Minibinder design against a RelE/StbE family toxin

The site posed a problem of mixed chemistry. Isoleucines and tyrosines lay close to asparagines, lysines and arginines, so a binder had to cover nonpolar surface while leaving the neighbouring polar groups with either partners or water. The target was an addiction module toxin of the RelE/StbE family from Bifidobacteriaceae, and the binder was a helical design of 94 residues. All structures and outcomes here were computed rather than measured, with each binding label drawn from a predicted interface.

Target sequence: MSSFNILVTQDAENDLKNIRDYIASNISKKTSVRIINLIKSSIERLSLFPQFAPVVKYEPWNSLGVRRIVVKNFLVYYRVVLEENTVYILKVTYGKRNQQTVLEQIDLLD

Starting binder sequence: NSAEKKASLAAQYKTLAKQAKKLIKEMMRALKNGASAKEAEELAEKYEALREQMKAVLAEIFEEDDAELDSIAQELLQLQDIMKALMKKIEAQQ

Predicted structure:
Amino acid sequence: MSSFNILVTQDAENDLKNIRDYIASNISKKTSVRIINLIKSSIERLSLFPQFAPVVKYEPWNSLGVRRIVVKNFLVYYRVVLEENTVYILKVTYGKRNQQTVLEQIDLLD
Amino acid sequence: NSAEKKASLAAQYKTLAKQAKKLIKEMMRALKNGASAKEAEELAEKYEALREQMKAVLAEIFEEDDAELDSIAQELLQLQDIMKALMKKIEAQQ
Repeated sequence: MSSFNILVTQDAENDLKNIRDYIASNISKKTSVRIINLIKSSIERLSLFPQFAPVVKYEPWNSLGVRRIVVKNFLVYYRVVLEENTVYILKVTYGKRNQQTVLEQIDLLD
Repeated sequence: NSAEKKASLAAQYKTLAKQAKKLIKEMMRALKNGASAKEAEELAEKYEALREQMKAVLAEIFEEDDAELDSIAQELLQLQDIMKALMKKIEAQQ
């Protein structure tokens, strides 16, 4: 038994939409589609071994179990809830901006 | 050759970044002084031409898997965002 449910939060869905539109406008629609598919594929792989990526090092997010993976220039923040056998995708950001500022925007609901 | 493509993209970045920074200075000056319709049109033409060149280089960079090129892409996108914001303000003054 190794598969987790993946739940993409509304915030993360909005992030993906905004990234799609931003890349399409500033680079190309072809690049945008390829990048979104790459991010979605990486998210889907979290169903298998979501705890391979470390918990972020900043409090309070460290204590809350927030993890991060890198997909090209994008950061995907997520949390694993073992009791629910579920991975919650919390936020997707472009670039290596101040990670503490990004984490402060994550809405971590119970 | 991946190393040759990386060097070519880095060189194109340096040229485009220099041109973008120059255009940003022109745009900021025009905003401060109030651009004429002719000045605003000339800036828009420079902006669109530069934007198209930057989009082409960005598309190529996003095809590569290289941390240095990723940093370059972030800088070019920031310059595009600044130019876009400034151009919108100039057009709003017209």

In the starting model, binder helix 2 lay against the target stretch from S25 to I35, while the following loop and helix 3 reached target K72, N73, Y94 and Y22. A script chose the replacements. Each mutant was built on and compared with the template, meaning the best design up to that point.

I'd call E26Q neutral for predicted binding to the target. This position in binder helix 1 had no persistent contact with the target as either glutamate or glutamine, so the lost negative charge had probably contributed little to the interface. The starting design remained the template.

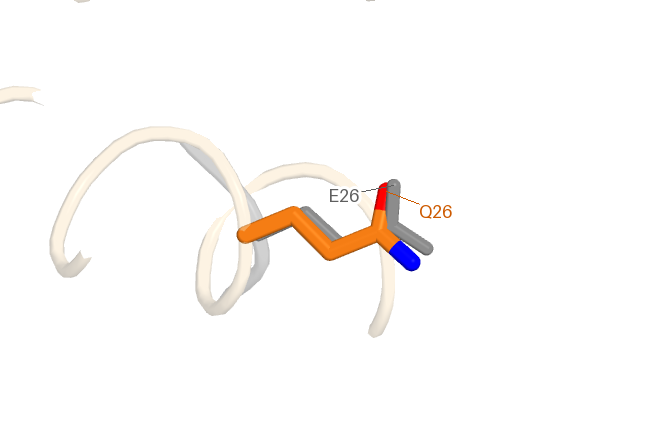
Binder replacement E26Q, with the old side chain gray and the new one orange; target residues, blue in the close-ups, were too distant to be drawn here. The close-ups each come from a single predicted structure, whose polar contacts are dashed; the description keeps to bonds found in a majority of the models.

With D70S in the binder, affinity for the target was predicted to fall. Binder D70, in helix 3, had formed a salt bridge with target K72 and rested against target N73. Serine made a hydrogen bond to N73 but had no charge to offer the lysine. The lost ion pair was the likely cost, and the aspartate was kept.

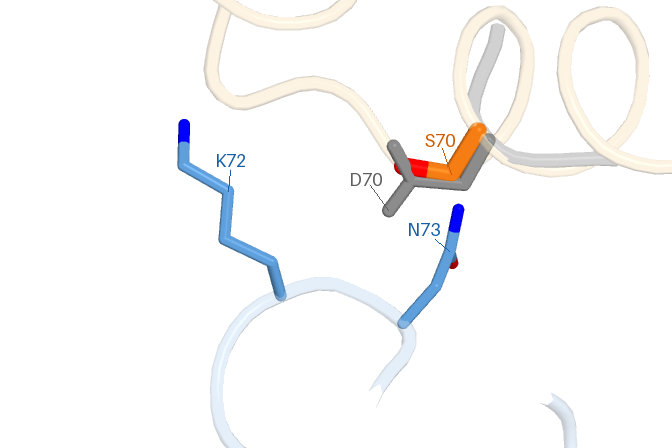
Binder replacement D70S beside target K72 and N73.

Mutant L58P was classed as sharply affinity-lowering in the prediction. Binder L58 had sat against target I27 from within helix 2, and with proline there the complex could not be modelled reliably. Proline lacks the amide hydrogen that a helix needs and has less reach than leucine, so it may have both distorted the helix and removed a nonpolar contact. It was discarded.

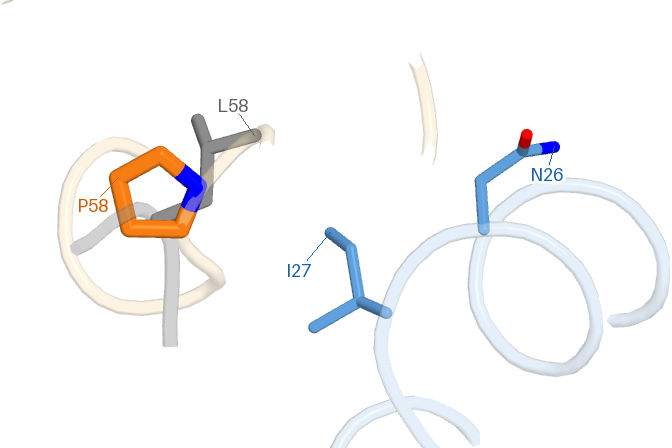
Binder replacement L58P near target N26 and I27.

Carrying K55H/Q74W, the binder formed a modelled interaction far weaker than the template's. Binder K55 in helix 2 had lain along target N26 and I27, and binder Q74 in helix 3 against target Y94. The mutant had no dependable placement on the target. Histidine might have lacked the reach of lysine, or tryptophan might have been too bulky, but their effects could not be separated. Neither was kept.

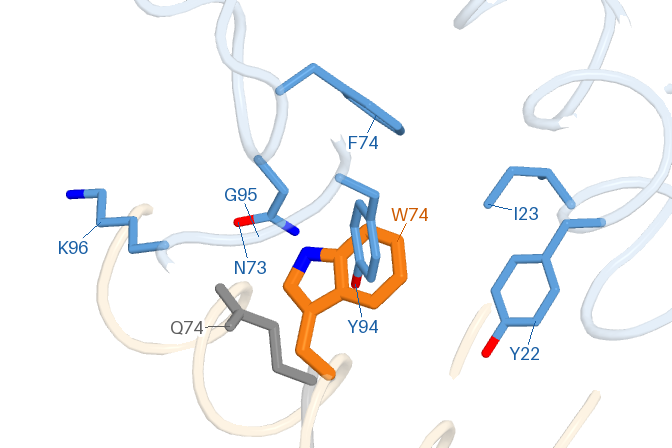
Binder replacement Q74W, with the mutant laid onto the template's pose, among target residues including Y22, N73, Y94 and G95.

The computed effect of F62L on target engagement was a large reduction. The ring of binder F62, in helix 2, had nestled against target I27, T31 and I35, alongside a backbone hydrogen bond to target R34. With leucine, the binding geometry became uncertain. Since leucine is also hydrophobic, the patch appeared to need the size or flat shape of the ring as well. The template kept phenylalanine.

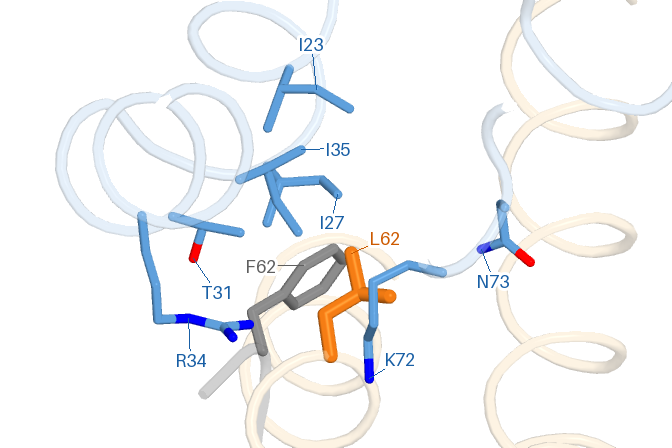
Binder replacement F62L among target residues including I27, T31, R34 and I35.

I'd call E64Q/I72L a winner for predicted binding, and it became the template. In the binder loop, Q64 retained the backbone hydrogen bond that E64 had made to target K72. Binder position 72, in helix 3, had no lasting target contact as isoleucine or leucine. The contacts therefore did not explain the gain, and neither replacement could be credited individually.

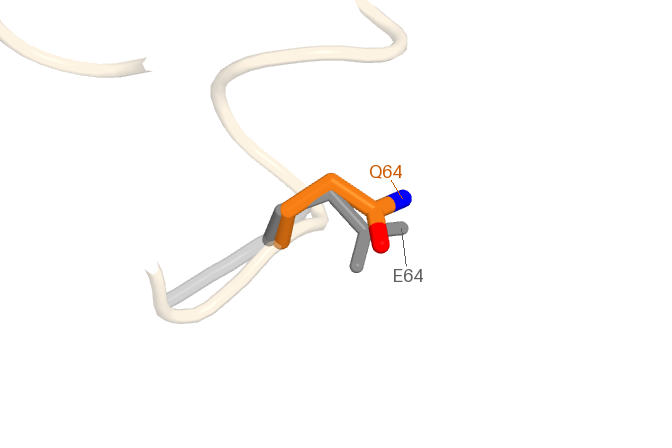
Binder replacement E64Q, with the old binder laid onto the new pose and no target residue near enough to draw.

When the binder carried E60D, its affinity was predicted to hold steady. The replacement shortened an acidic side chain in helix 2 without changing its charge, and neither version engaged the target consistently. It was not carried forward.

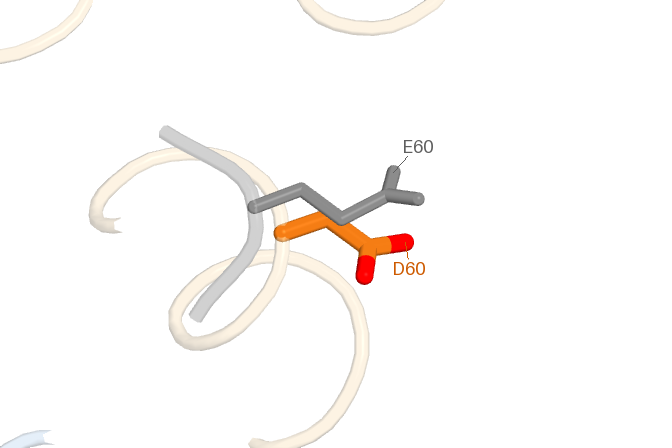
Binder replacement E60D, with no target residue within drawing range.

Mutant F62L/Q78S was classed as lowering predicted affinity and was set aside. Binder L62 still touched target T31 and made backbone hydrogen bonds to target R34 and now K72, but the ring's contacts with target I27 and I35 were gone. In helix 3, binder Q78 had lain against target R97 and V102, whereas serine reached only V102. Binder Q74 picked up a contact with target G95. Thinner packing was a plausible cause, in keeping with F62L alone. The drop was smaller this time, but the template had also changed, so it did not show that Q78S compensated.

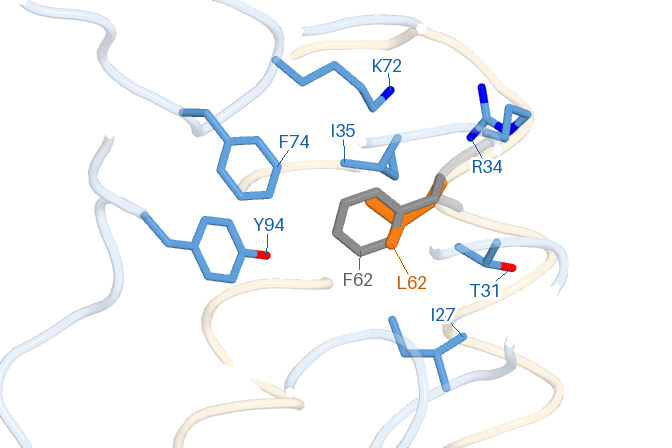
Binder replacement F62L in the double mutant, with target residues including I27, T31, R34, I35 and K72.

Carrying E45K, the binder formed a predicted interaction that roughly matched the template's. Neither side chain at this helix 2 position made a regular target contact, which probably explained why a full charge reversal was tolerated. Elsewhere, binder D70 gained packing against target K72 with no evident benefit. The template was unchanged.

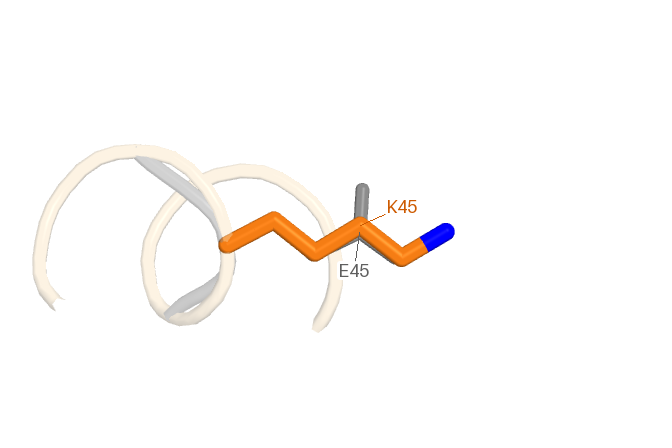
Binder replacement E45K, with the old binder laid onto the new pose and no target residue close enough to show.

The effect of L79Y on modelled target engagement was an improvement, and it joined E64Q/I72L in the template. Binder L79, in helix 3, had only grazed target V102, while tyrosine brushed both V102 and I106. The longer aromatic side chain may have covered more of this nonpolar helix face. The contacts were light, however, and binder D70 also settled against target K72, so the explanation remained tentative.

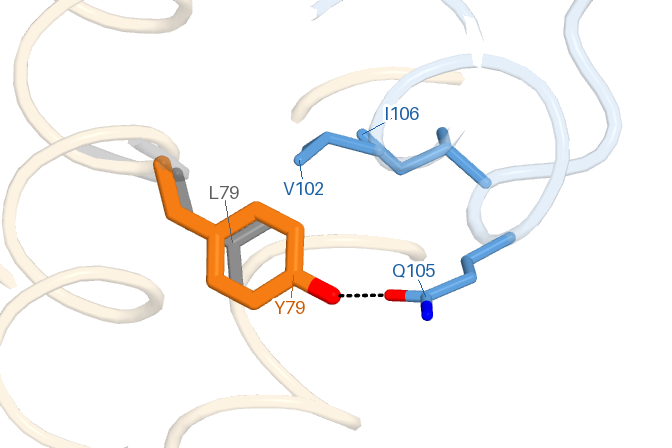
Binder replacement L79Y beside target V102, Q105 and I106.

I'd call Q74K a loser for predicted binding, by a wide margin. In this template, binder Q74 lay against target Y94 and formed hydrogen bonds to target N73 and the backbone of target G95. The lysine mutant yielded no trustworthy model of the complex and was dropped. A glutamine amide can both donate and accept hydrogen bonds, whereas charged lysine only donates, and its charge would have sat near target K96 and R97. A preference for a neutral amide of moderate size would also fit K55H/Q74W, although that mutant did not isolate the position.

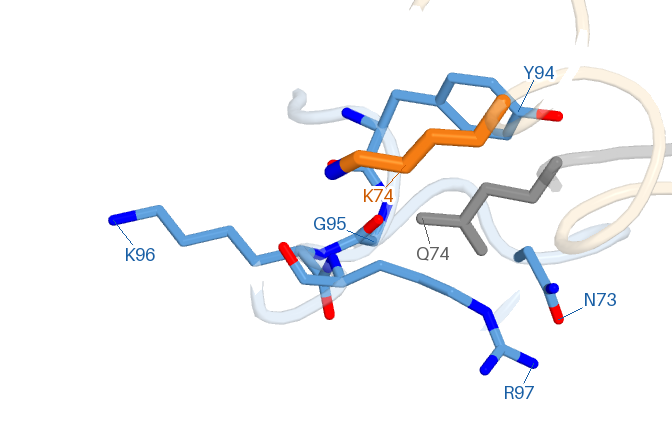
Binder replacement Q74K, with the mutant laid onto the template's pose, near target N73, Y94, G95, K96 and R97.

With L77F in the binder, affinity was expected to fall steeply. Binder L77, in helix 3, had fitted among target Y22, I27 and Y94, and with phenylalanine no convincing bound arrangement emerged. The side chain was still nonpolar, which suggested a problem of shape: a larger, rigid ring may not have fitted the space that leucine filled. Leucine stayed.

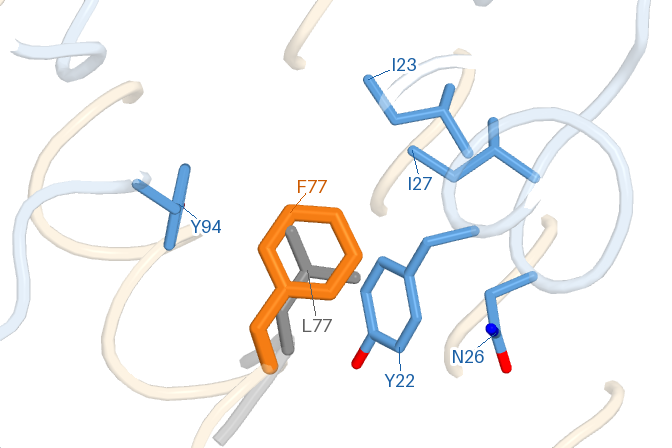
Binder replacement L77F among target Y22, I23, N26, I27 and Y94.

Mutant E63Q was classed as preserving predicted affinity. At the end of binder helix 2, glutamate and glutamine alike only skimmed target R34, so there had been no established salt bridge to lose. Binder I82 gained a contact with target Q99, while binder Q80 lost a hydrogen bond to the backbone of target N26. The replacement was not adopted.

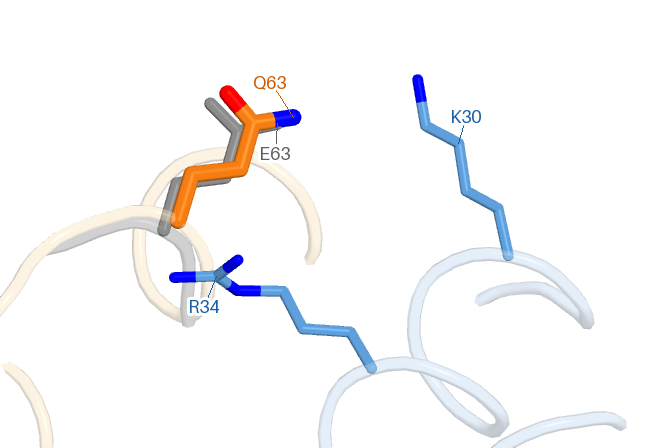
Binder replacement E63Q near target K30 and R34.

Carrying K25H, the binder formed a computed interaction much weaker than the template's. Binder K25, in helix 1, had leaned on target I106, whereas histidine made a hydrogen bond to target D110. Farther away, binder Q74 lost its hydrogen bond to target N73, and binder L77 gained a contact with target N26. The methylene chain of lysine may have supplied useful nonpolar cover, but these changes did not readily account for so large a drop. Lysine was retained.

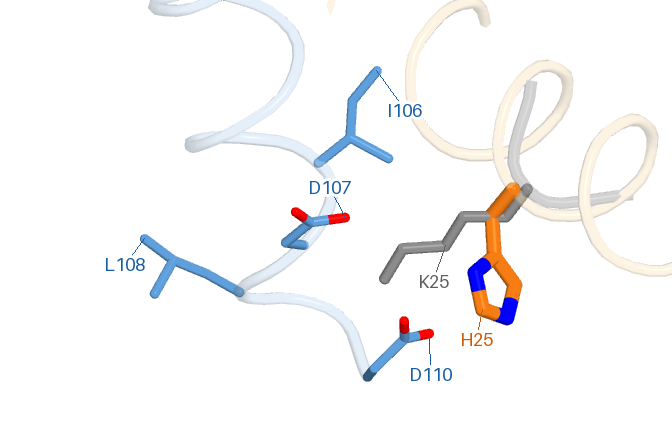
Binder replacement K25H beside target I106, D107, L108 and D110.

The predicted effect of S71D was better target engagement, and this mutant became the template. Binder S71, in helix 3, had scarcely reached target N73, whereas aspartate formed a hydrogen bond with it. Binder Q74 exchanged its hydrogen bond to the backbone of target G95 for a backbone hydrogen bond to target Y94, and binder Q78 gained packing against target V102. The new bond to N73 probably helped, and a negative charge may have suited the surroundings of target R97, although no salt bridge from D71 appeared.

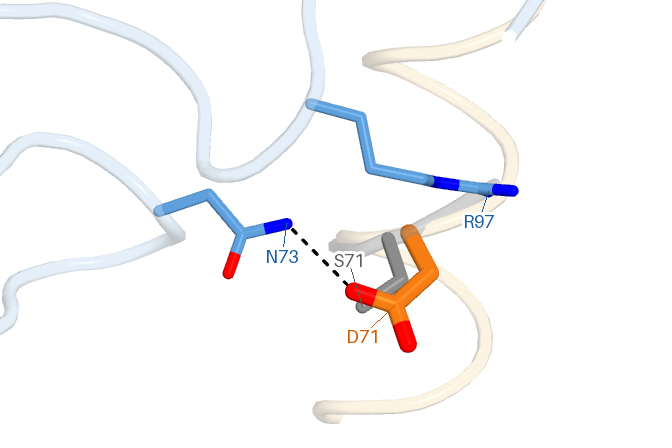
Binder replacement S71D with target N73 and R97.

I'd call A44K neutral for predicted binding. Neither alanine nor lysine at this position in binder helix 2 held a contact with the target, so the added length and charge presumably stayed clear of the interface. The template kept alanine.

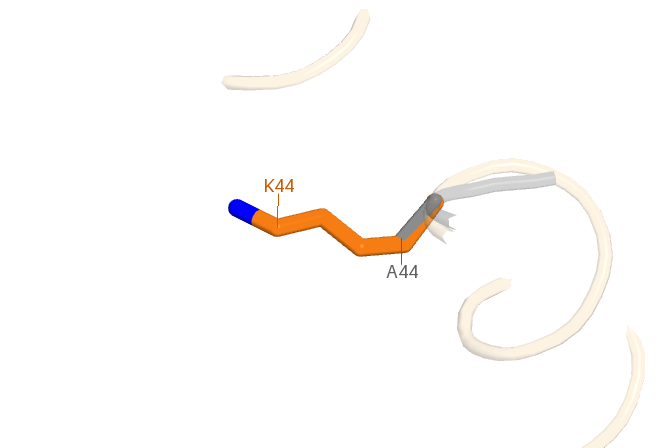
Binder replacement A44K, with no target residue near enough to appear.

When the binder carried D70Y, its predicted affinity fell. Tyrosine kept the packing against target K72 and the backbone hydrogen bond to target N73, and added packing against N73, but the salt bridge to K72 became an ordinary hydrogen bond. Binder F62 also gained a backbone hydrogen bond to K72. Small serine and large tyrosine had thus both fared worse than aspartate despite making hydrogen bonds, which pointed to the negative charge as the useful feature. The mutant was discarded.

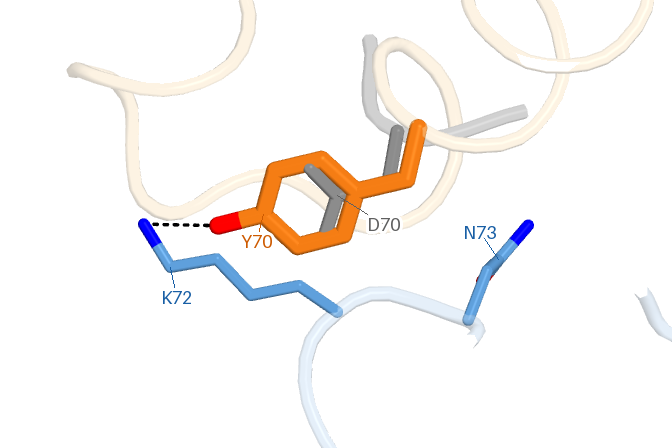
Binder replacement D70Y beside target K72 and N73.

The best design overall carried E64Q/S71D/I72L/L79Y, and its predicted binding was far better than that of the starting design.

Final binder sequence: NSAEKKASLAAQYKTLAKQAKKLIKEMMRALKNGASAKEAEELAEKYEALREQMKAVLAEIFEQDDAELDDLAQELLQYQDIMKALMKKIEAQQ

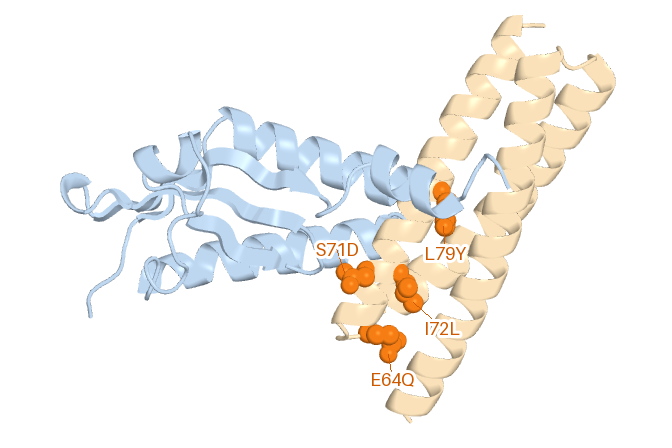
The whole final complex, with the target pale blue, the binder pale orange and the side chains of E64Q/S71D/I72L/L79Y as orange spheres.

Taken together, the predictions favored a closely fitted nonpolar centre around target I27. On the binder, this meant a helix-compatible leucine at 58, an aromatic ring at 62 that also covered target T31 and I35, and a leucine at 77 against target Y22 and Y94. Another nonpolar patch, around target V102 and I106, was covered in the final model by binder K21, I24, Q78, Y79 and I82. Tyrosine was preferred to leucine at 79, and lysine to histidine at nearby binder position 25.

Along the target's loops, the predictions favored specific polar partners: an acid at binder 70 for target K72, an aspartate at binder 71 for target N73, and a glutamine at binder 74 among target N73, Y94 and G95. The final model also paired binder R51 with the backbone of target S25, binder E75 with target R97 and binder D81 with target Y22, though these were never varied. Replacements at binder 26, 44, 45, 60 and 63 made little difference. The changes to avoid, by these predictions, were proline within helix 2, a smaller side chain at 62, a bulkier one at 77, lysine at 74, histidine at 25 and loss of the negative charge at 70.